A surface that mixes aromatic rings with charged side chains poses a double problem: a binder must cover the nonpolar patches without stranding the charges beside them. The target here, a K Homology domain-containing protein from green plants, presented such a surface. Its helices carried W61, M62, Y65 and F69 between E58 and E70, while neighbouring strands placed F44 and M78 near R77, E86 and K88.

Target sequence: MEIENVTSDVTMDPPPASNPGSLPVKPNFKPLTAHEISDGQVQFRKIPVPSHRYTPLEKAWMDIYTSIFEQMKVDIRMNFKARRVELKTRPDTPDISNIQKSADFVHAFMLGFDICDAVALLRVDELYVDSFEIKDVKTLRGEHLSRAIGRLSGKGGKTKFAIENSTRTRIVIADTKIHILGSFTNIKVARDSLCSLIMGSPAGKVYSKLRAVTARLY

Starting design, a 69-residue minibinder: QRRILVSEEELKRFVDLVMWEDDDFDEDEIWLKFQLRGFLKSLGIDLDEDEFEYAFRKVAELIEERRRQ

Co-folded model of the target and the binder:
């Protein structure tokens, strides 16, 4: 009888609660323990900046800052001594999830994604970044490892671009680490293609399989 | 009146945003300037380089005042 009213936050104030960043929630919500906790509670996120990402961060700072401070309504600063970008919710943050989305965006930038790709993490739900190392797929050393990395990119980056376009993902190859940005399903397809290349499958065979799989999904 | 395009109150708000409580914040000049440019752009304030440097000097003064507290 009352279990459906556990979601009564949704049913009690559907139209007037159209302002998710607006605090406070009115007294009709007697069991507002979460509201009472969040009312006095500032959330923080701290994202380490790798040494090789400082110069790219400097160049992209304006775009990152305005996306987070202006659009997501989250406070952002660069803590140079701590080697971190730091985020803090503020009283006018309209949705508490904005700080996590902002942290994911900054983290994707630190992994090597371009701003124009990473910004989707702020705008589109159900986007993720998946990461794995080549050594987790196959043990390779020396020139064999270098050749495997080369196969993932292909001549002029052509192989990487073909997989990205076919799967609607973005792929960063950072030495032996691989990062994939996309929907959960699209990431799985892209990862399988990359793993096949690491295992030694010819690019043409990988493309044929990729075309078959994506034709079924899209 | 090209000299003053941003109020001291706006600059104090900026200082409040970068100096958090219990703070290990490092005042690196280059990074502080990047942050100030982002803040001013978010307010729709467009300064030339001379105006920006003046605003930055005021920010530095306000930070020093806060630290003497």
């Amino acid at each position: 009888m009352e279990i459906e009213n556990v979601t009564s936050d949704v049913t009690m104030d559907p139209p007037p609660a159209s302002n998710p960043g607006s605090l406070p929630v009115k007294p009709n919500f007697k069991p507002l323990t979460a509201h009472e906790i969040s009312d006095g509670q500032v959330q923080f996120r701290k994202i380490p900046v790798p040494s090789h990402r400082y110069t790219p961060l400097e160049k992209a700072w304006m775009d990152i800052y305005t996306s987070i401070f202006e659009q997501m309504k989250v406070d952002i600063r660069m803590n140079f001594k701590a080697r971190r970008v730091e985020l803090k919710t503020r009283p006018d943050t309209p949705d508490i999830s904005n700080i996590q989305k902002s942290a994911d965006f900054v983290h994707a930038f630190m992994l090597g994604f371009d701003i124009c790709d990473a910004v989707a993490l702020l705008r589109v739900d159900e986007l993720y970044v998946d990461s794995f190392e080549i050594k987790d797929v196959k043990t390779l050393r020396g020139e064999h490892l270098s050749r495997a990395i080369g196969r993932l990119s292909g001549k002029g980056g052509k192989t990487k671009f073909a997989i990205e376009n076919s799967t609607r993902t973005r792929i960063v190859i950072a030495d032996t680490k691989i990062h994939i940005l996309g929907s959960f399903t699209n990431i799985k397809v892209a990862r399988d293609s990359l793993c096949s290349l690491i295992m030694g499958s010819p690019a043409g065979k990988v493309y044929s399989k990729l075309r078959a799989v994506t034709a079924r999904l899209y | 009146q090209r000299r003053i395009l941003v109020s001291e109150e706006e600059l104090k708000r900026f200082v409040d945003l970068v100096m958090w409580e219990d703070d290990d914040f490092d005042e690196d000049e280059i990074w502080l300037k990047f942050q100030l440019r982002g803040f001013l752009k978010s307010l729709g304030i467009d300064l030339d380089e001379d105006e920006f440097e003046y605003a930055f000097r005021k920010v530095a003064e306000l930070i020093e005042e806060r630290r003497r507290q």

The binder met this site with its first two helices and the loop between them. All structures and outcomes described here were computed, and none was checked by experiment.

The first trial was W20D. In the binder's loop, W20 lay against the target's F44, R77, E86, L87 and K88. With this substitution, the complex was predicted to be far less stable, and no reliable binding pose emerged. A short carboxylate presumably could not replace the broad indole ring, which can cover both nonpolar groups and the aliphatic stems of charged residues.

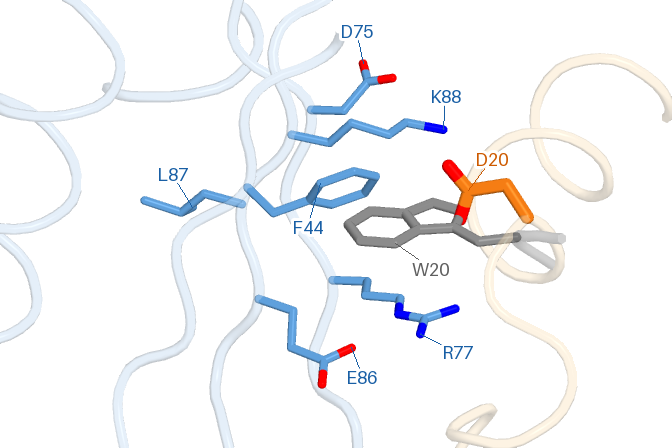
W20D laid onto the earlier pose near target F44, R77, E86 and K88, with the old side chain gray, the new one orange and target residues blue. In every panel, a dashed line is a polar contact in that particular model; the text follows the consensus of the predictions, so the two can differ.

W20Q put a neutral amide in place of the same ring. The variant showed greatly reduced predicted binding, again without a dependable pose. Since glutamine is uncharged, the loss of the aromatic surface seemed a better explanation for both results than charge.

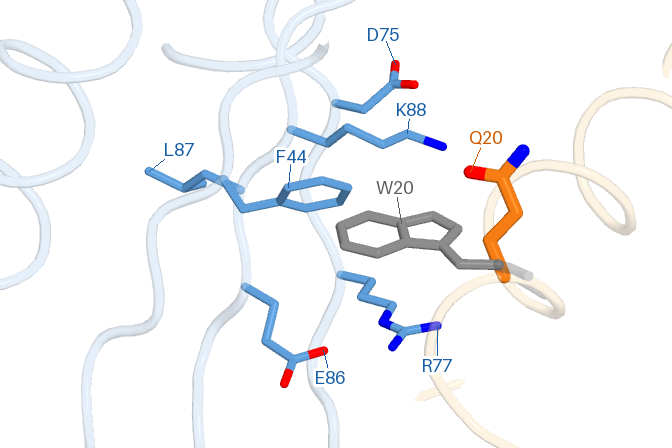
W20Q laid onto the earlier pose near target F44, R77, E86 and K88.

V18P/F34P altered both helices. The backbone of V18 hydrogen-bonded to the target's R77, while F34 touched target E58 and W61 and made a backbone hydrogen bond to the latter. The expectation from modelling was much weaker binding, and the binder could not be placed with confidence. Proline lacks an amide hydrogen and distorts helices, so either substitution could have been responsible.

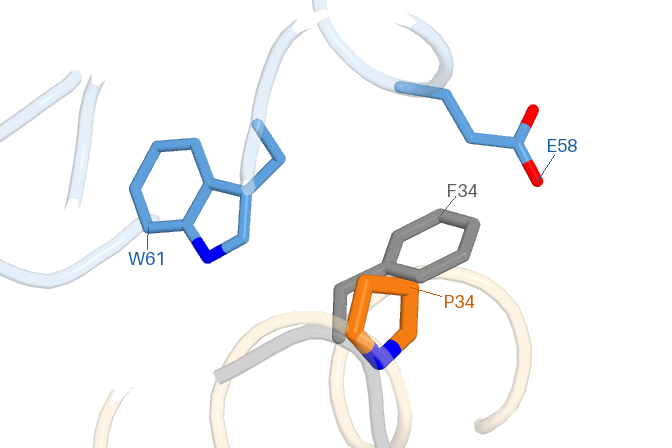
F34P beside target E58 and W61.

F34I exchanged only the ring resting on target E58 and W61, in the second helix. Predicted affinity improved, and this became the best design so far. Isoleucine kept both packing partners without the backbone hydrogen bond, and binder S42 gained contact with target Y65. The more compact hydrophobic group may have let the helix settle better.

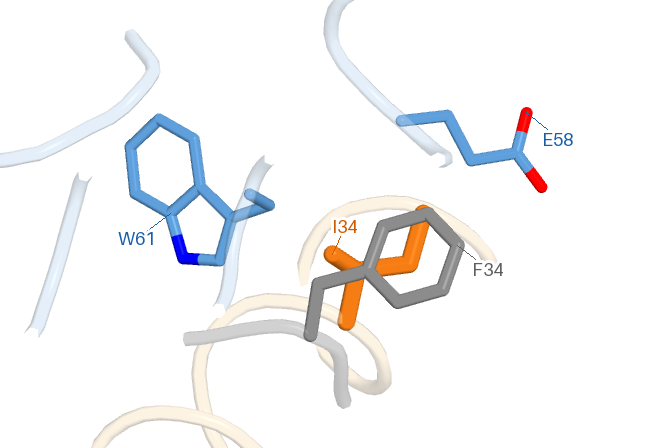
F34I beside target E58 and W61.

Next came V18D/G38F, at the valine whose backbone bonded to target R77 and a second-helix glycine that only grazed target M62 and Y65. In this variant, the modelled association was far weaker than in the best design so far, with no credible pose. A phenyl ring may have crowded the target, or aspartate may have unsettled the first helix; the trial could not separate these causes.

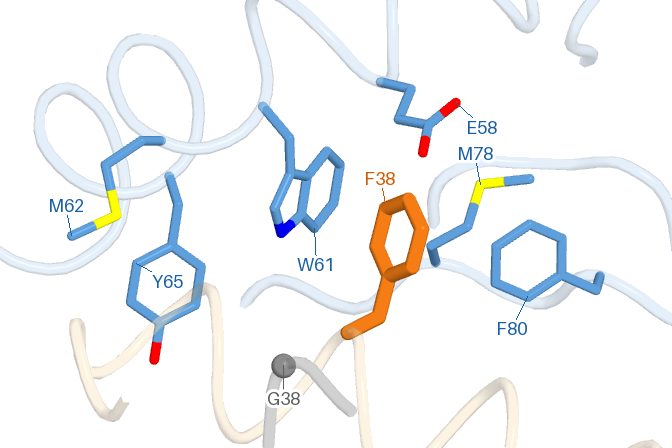
G38F among target W61, M62, Y65 and nearby residues.

D28N removed a charge from a loop residue that rested on the target's F80. The complex was predicted to be about as stable as before, and the substitution was not kept. Asparagine still touched F80, while binder D26 gained a hydrogen bond to the backbone of target K81 and binder F25 left target R77. The contact with F80 apparently did not need a charge.

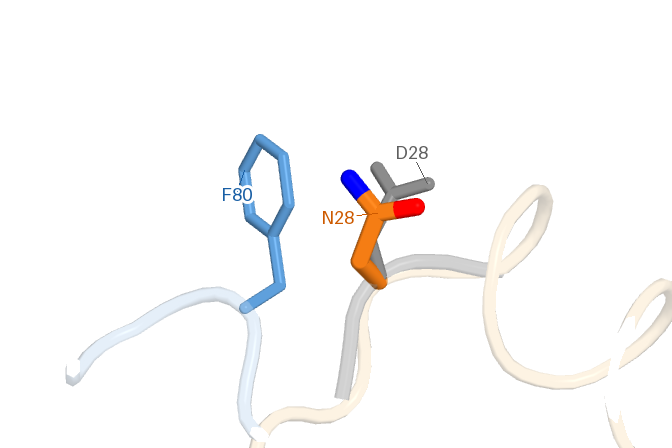
D28N beside target F80, with the old binder laid onto the new pose.

D23E/F25L changed two loop residues that met the target's R77, the first through a salt bridge and the second through packing. The variant showed essentially unchanged predicted binding and was set aside. Neither new residue held a lasting contact, and binder D26 lost touch with target K81. These loop interactions therefore seemed to contribute little overall.

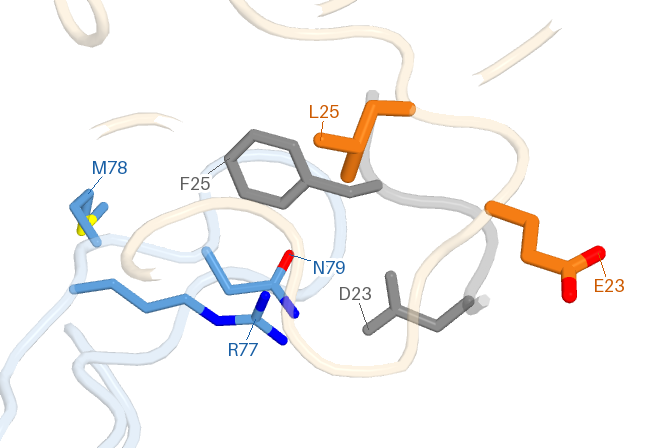
D23E/F25L near target R77, M78 and N79.

I34E placed a carboxylate where isoleucine had packed against target E58 and W61. The calculation suggested that this weakened binding. Glutamate still touched W61 but brought its negative charge close to E58, and binder S42 lost target Y65. Repulsion was a likely cause, consistent with the better predictions for both nonpolar residues, isoleucine and phenylalanine.

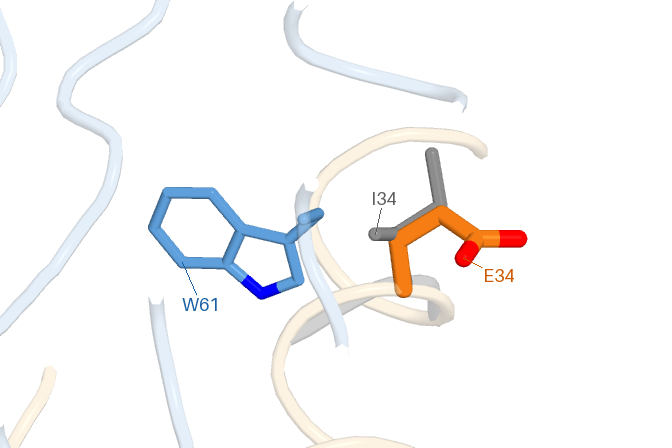
I34E beside target W61, with the old binder laid onto the new pose.

W31F reduced the size of a second-helix ring that contacted target L57, E58, W61, M78 and F80. Predicted affinity worsened sharply. Phenylalanine kept E58, M78 and F80 and reached Y54, but lost L57 and W61; binder F25 also left target R77. The smaller ring evidently could not span this largely hydrophobic pocket as the indole had.

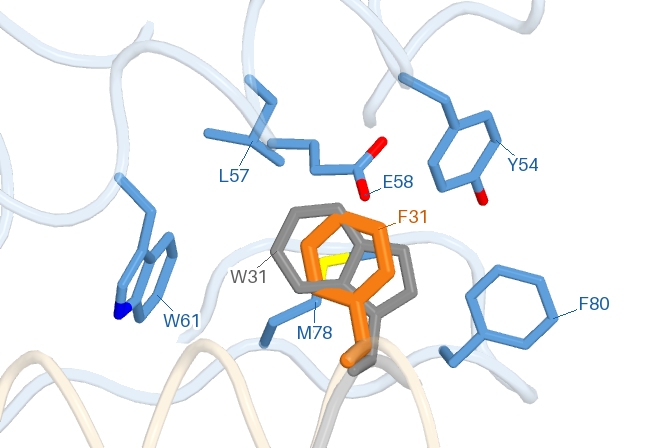
W31F among target Y54, L57, E58, W61, M78 and F80.

W20K/S42D replaced the loop tryptophan on the target's strands and a second-helix serine touching target Y65 and F69. Here the computed association was far weaker than in the best design so far, and no trustworthy pose was found. Given the earlier results at position 20, losing the indole could have sufficed, so the effect of the aspartate remained unknown.

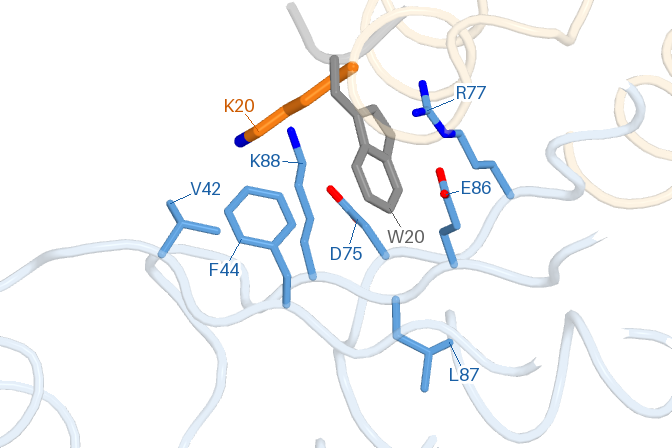
W20K laid onto the earlier pose near target F44, R77, E86 and K88.

G38A added a methyl group to the glycine that skimmed target M62 and Y65. With alanine there, the complex was predicted to be more stable, and the substitution was carried forward alongside F34I. A38 packed against both target residues. It probably filled a small gap, and alanine also favors a helix more than glycine does.

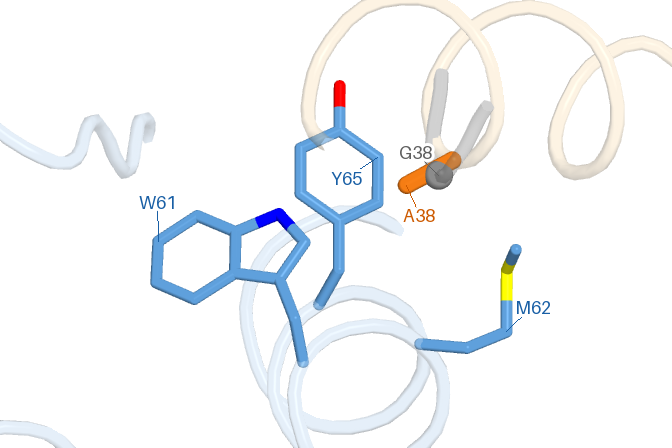
G38A beside target W61, M62 and Y65.

D26E/S42H lengthened a loop aspartate touching target K81 and enlarged the serine, which by then lay against target F69 and E70. The variant showed improved predicted binding and became the best design so far. E26 stayed on K81, while H42 packed against Y65, F69 and E70 and hydrogen-bonded to E70. Binder L17 lost target D75, and binder A38 lost target M62. An imidazole plausibly suited this aromatic and acidic patch, although neither substitution was tried alone.

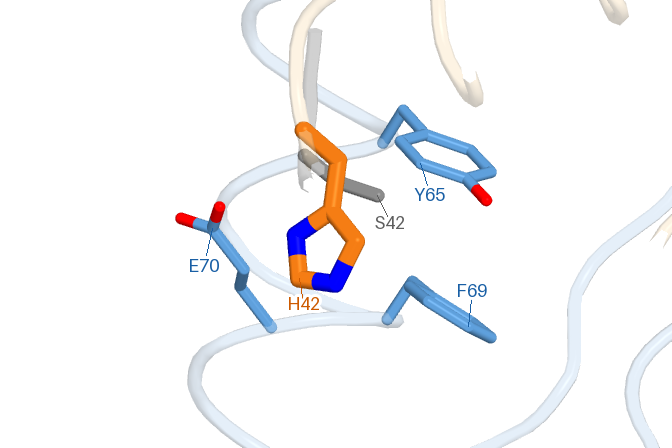
S42H beside target Y65, F69 and E70.

R37E reversed the charge of a second-helix residue that had touched target M62 at the start but no longer made a persistent contact. Modelling suggested that it left binding about the same, and it was not adopted. Glutamate also stayed clear of the target, which probably explained the tolerance.

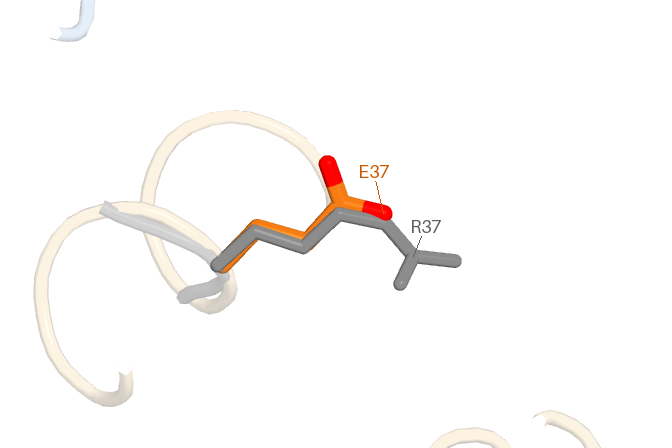
R37E, with no target residue close enough to be drawn.

W20G/Q35E removed the loop indole from the target's strands and changed a second-helix glutamine that packed on target W61 and M78 and hydrogen-bonded to the M78 backbone. Predicted affinity worsened. E35 kept the glutamine's contacts, but G20 merely brushed target R77 and the pose shifted. Binder D23 lost its salt bridge to R77, and binder F25 left R77 and N79. New links from binder L17, M19 and D24 to target D75, R77 and K81, respectively, apparently did not compensate.

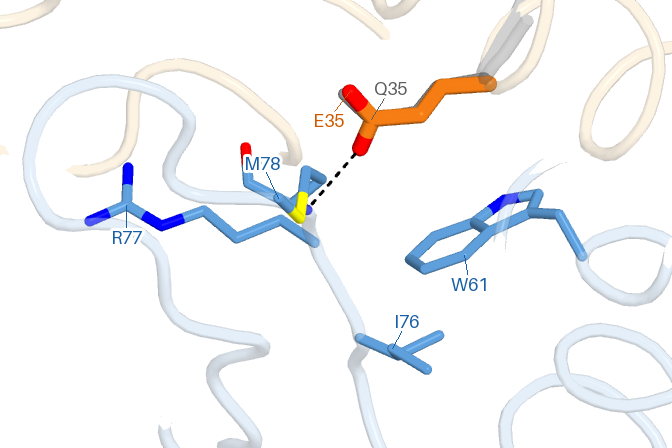
Q35E, from the double variant, beside target W61, R77 and M78.

K41H changed a second-helix lysine lying on the target's M62. The modelled association was about as strong as in the best design so far, which was retained. Histidine also touched M62; binder A38 regained that methionine, while binder H42 lost target Y65. Either side chain seemed able to supply this modest packing.

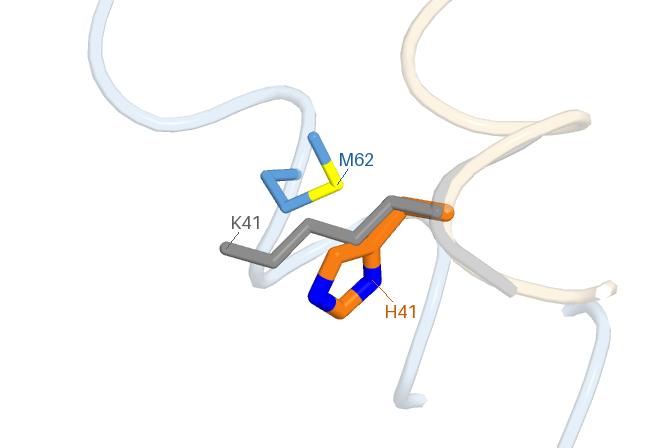
K41H beside target M62.

Q35E was then made alone, at the glutamine that touched target W61 and M78 and bonded to the M78 backbone. The complex was predicted to be about as stable as before, so glutamine stayed. Glutamate preserved these contacts, probably because it has a similar shape and can also accept a hydrogen bond. This pointed to W20G as the source of the decline in the earlier pair.

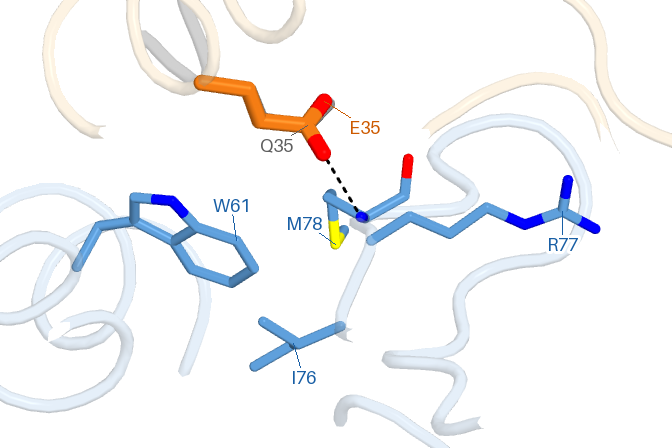
Q35E beside target W61, R77 and M78.

The best design overall carried D26E/F34I/G38A/S42H. It was predicted to bind far better than the starting design, with a confidently modelled interface.

Final sequence: QRRILVSEEELKRFVDLVMWEDDDFEEDEIWLKIQLRAFLKHLGIDLDEDEFEYAFRKVAELIEERRRQ

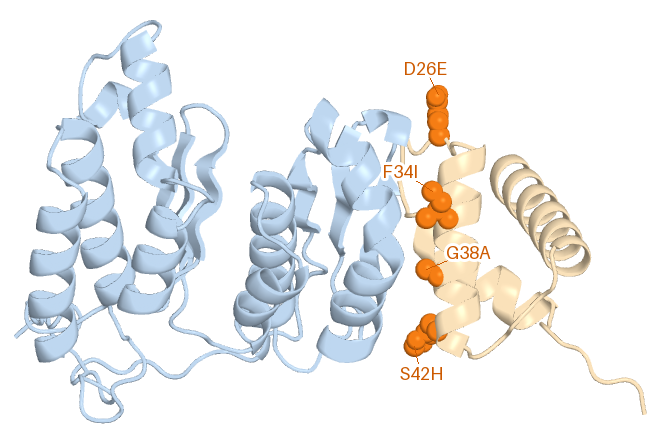
The final complex, with the target pale blue, the binder pale orange and the side chains that differ from the start as orange spheres.

For this target, the predictions favored two tryptophan anchors on the binder: W20 on the strand surface formed by F44, R77, E86, L87 and K88, and W31 in the pocket lined by L57, W61, M78 and F80. Along the second helix they favored a compact hydrophobic residue at 34 against target W61, and alanine at 38 near target Y65. Histidine at 42, meeting target Y65, F69 and E70, was favored in combination with glutamate at 26. Binder position 35 held the target's M78 backbone with either glutamine or glutamate, and the substitutions tried at 23, 25, 28, 37 and 41 made little difference.

The predictions disfavored shrinking either tryptophan or placing a negative charge at 34, beside target E58. On the weaker evidence of paired substitutions, they also argued against helical prolines, a bulky ring at 38, and replacing V18, whose backbone bonded to target R77.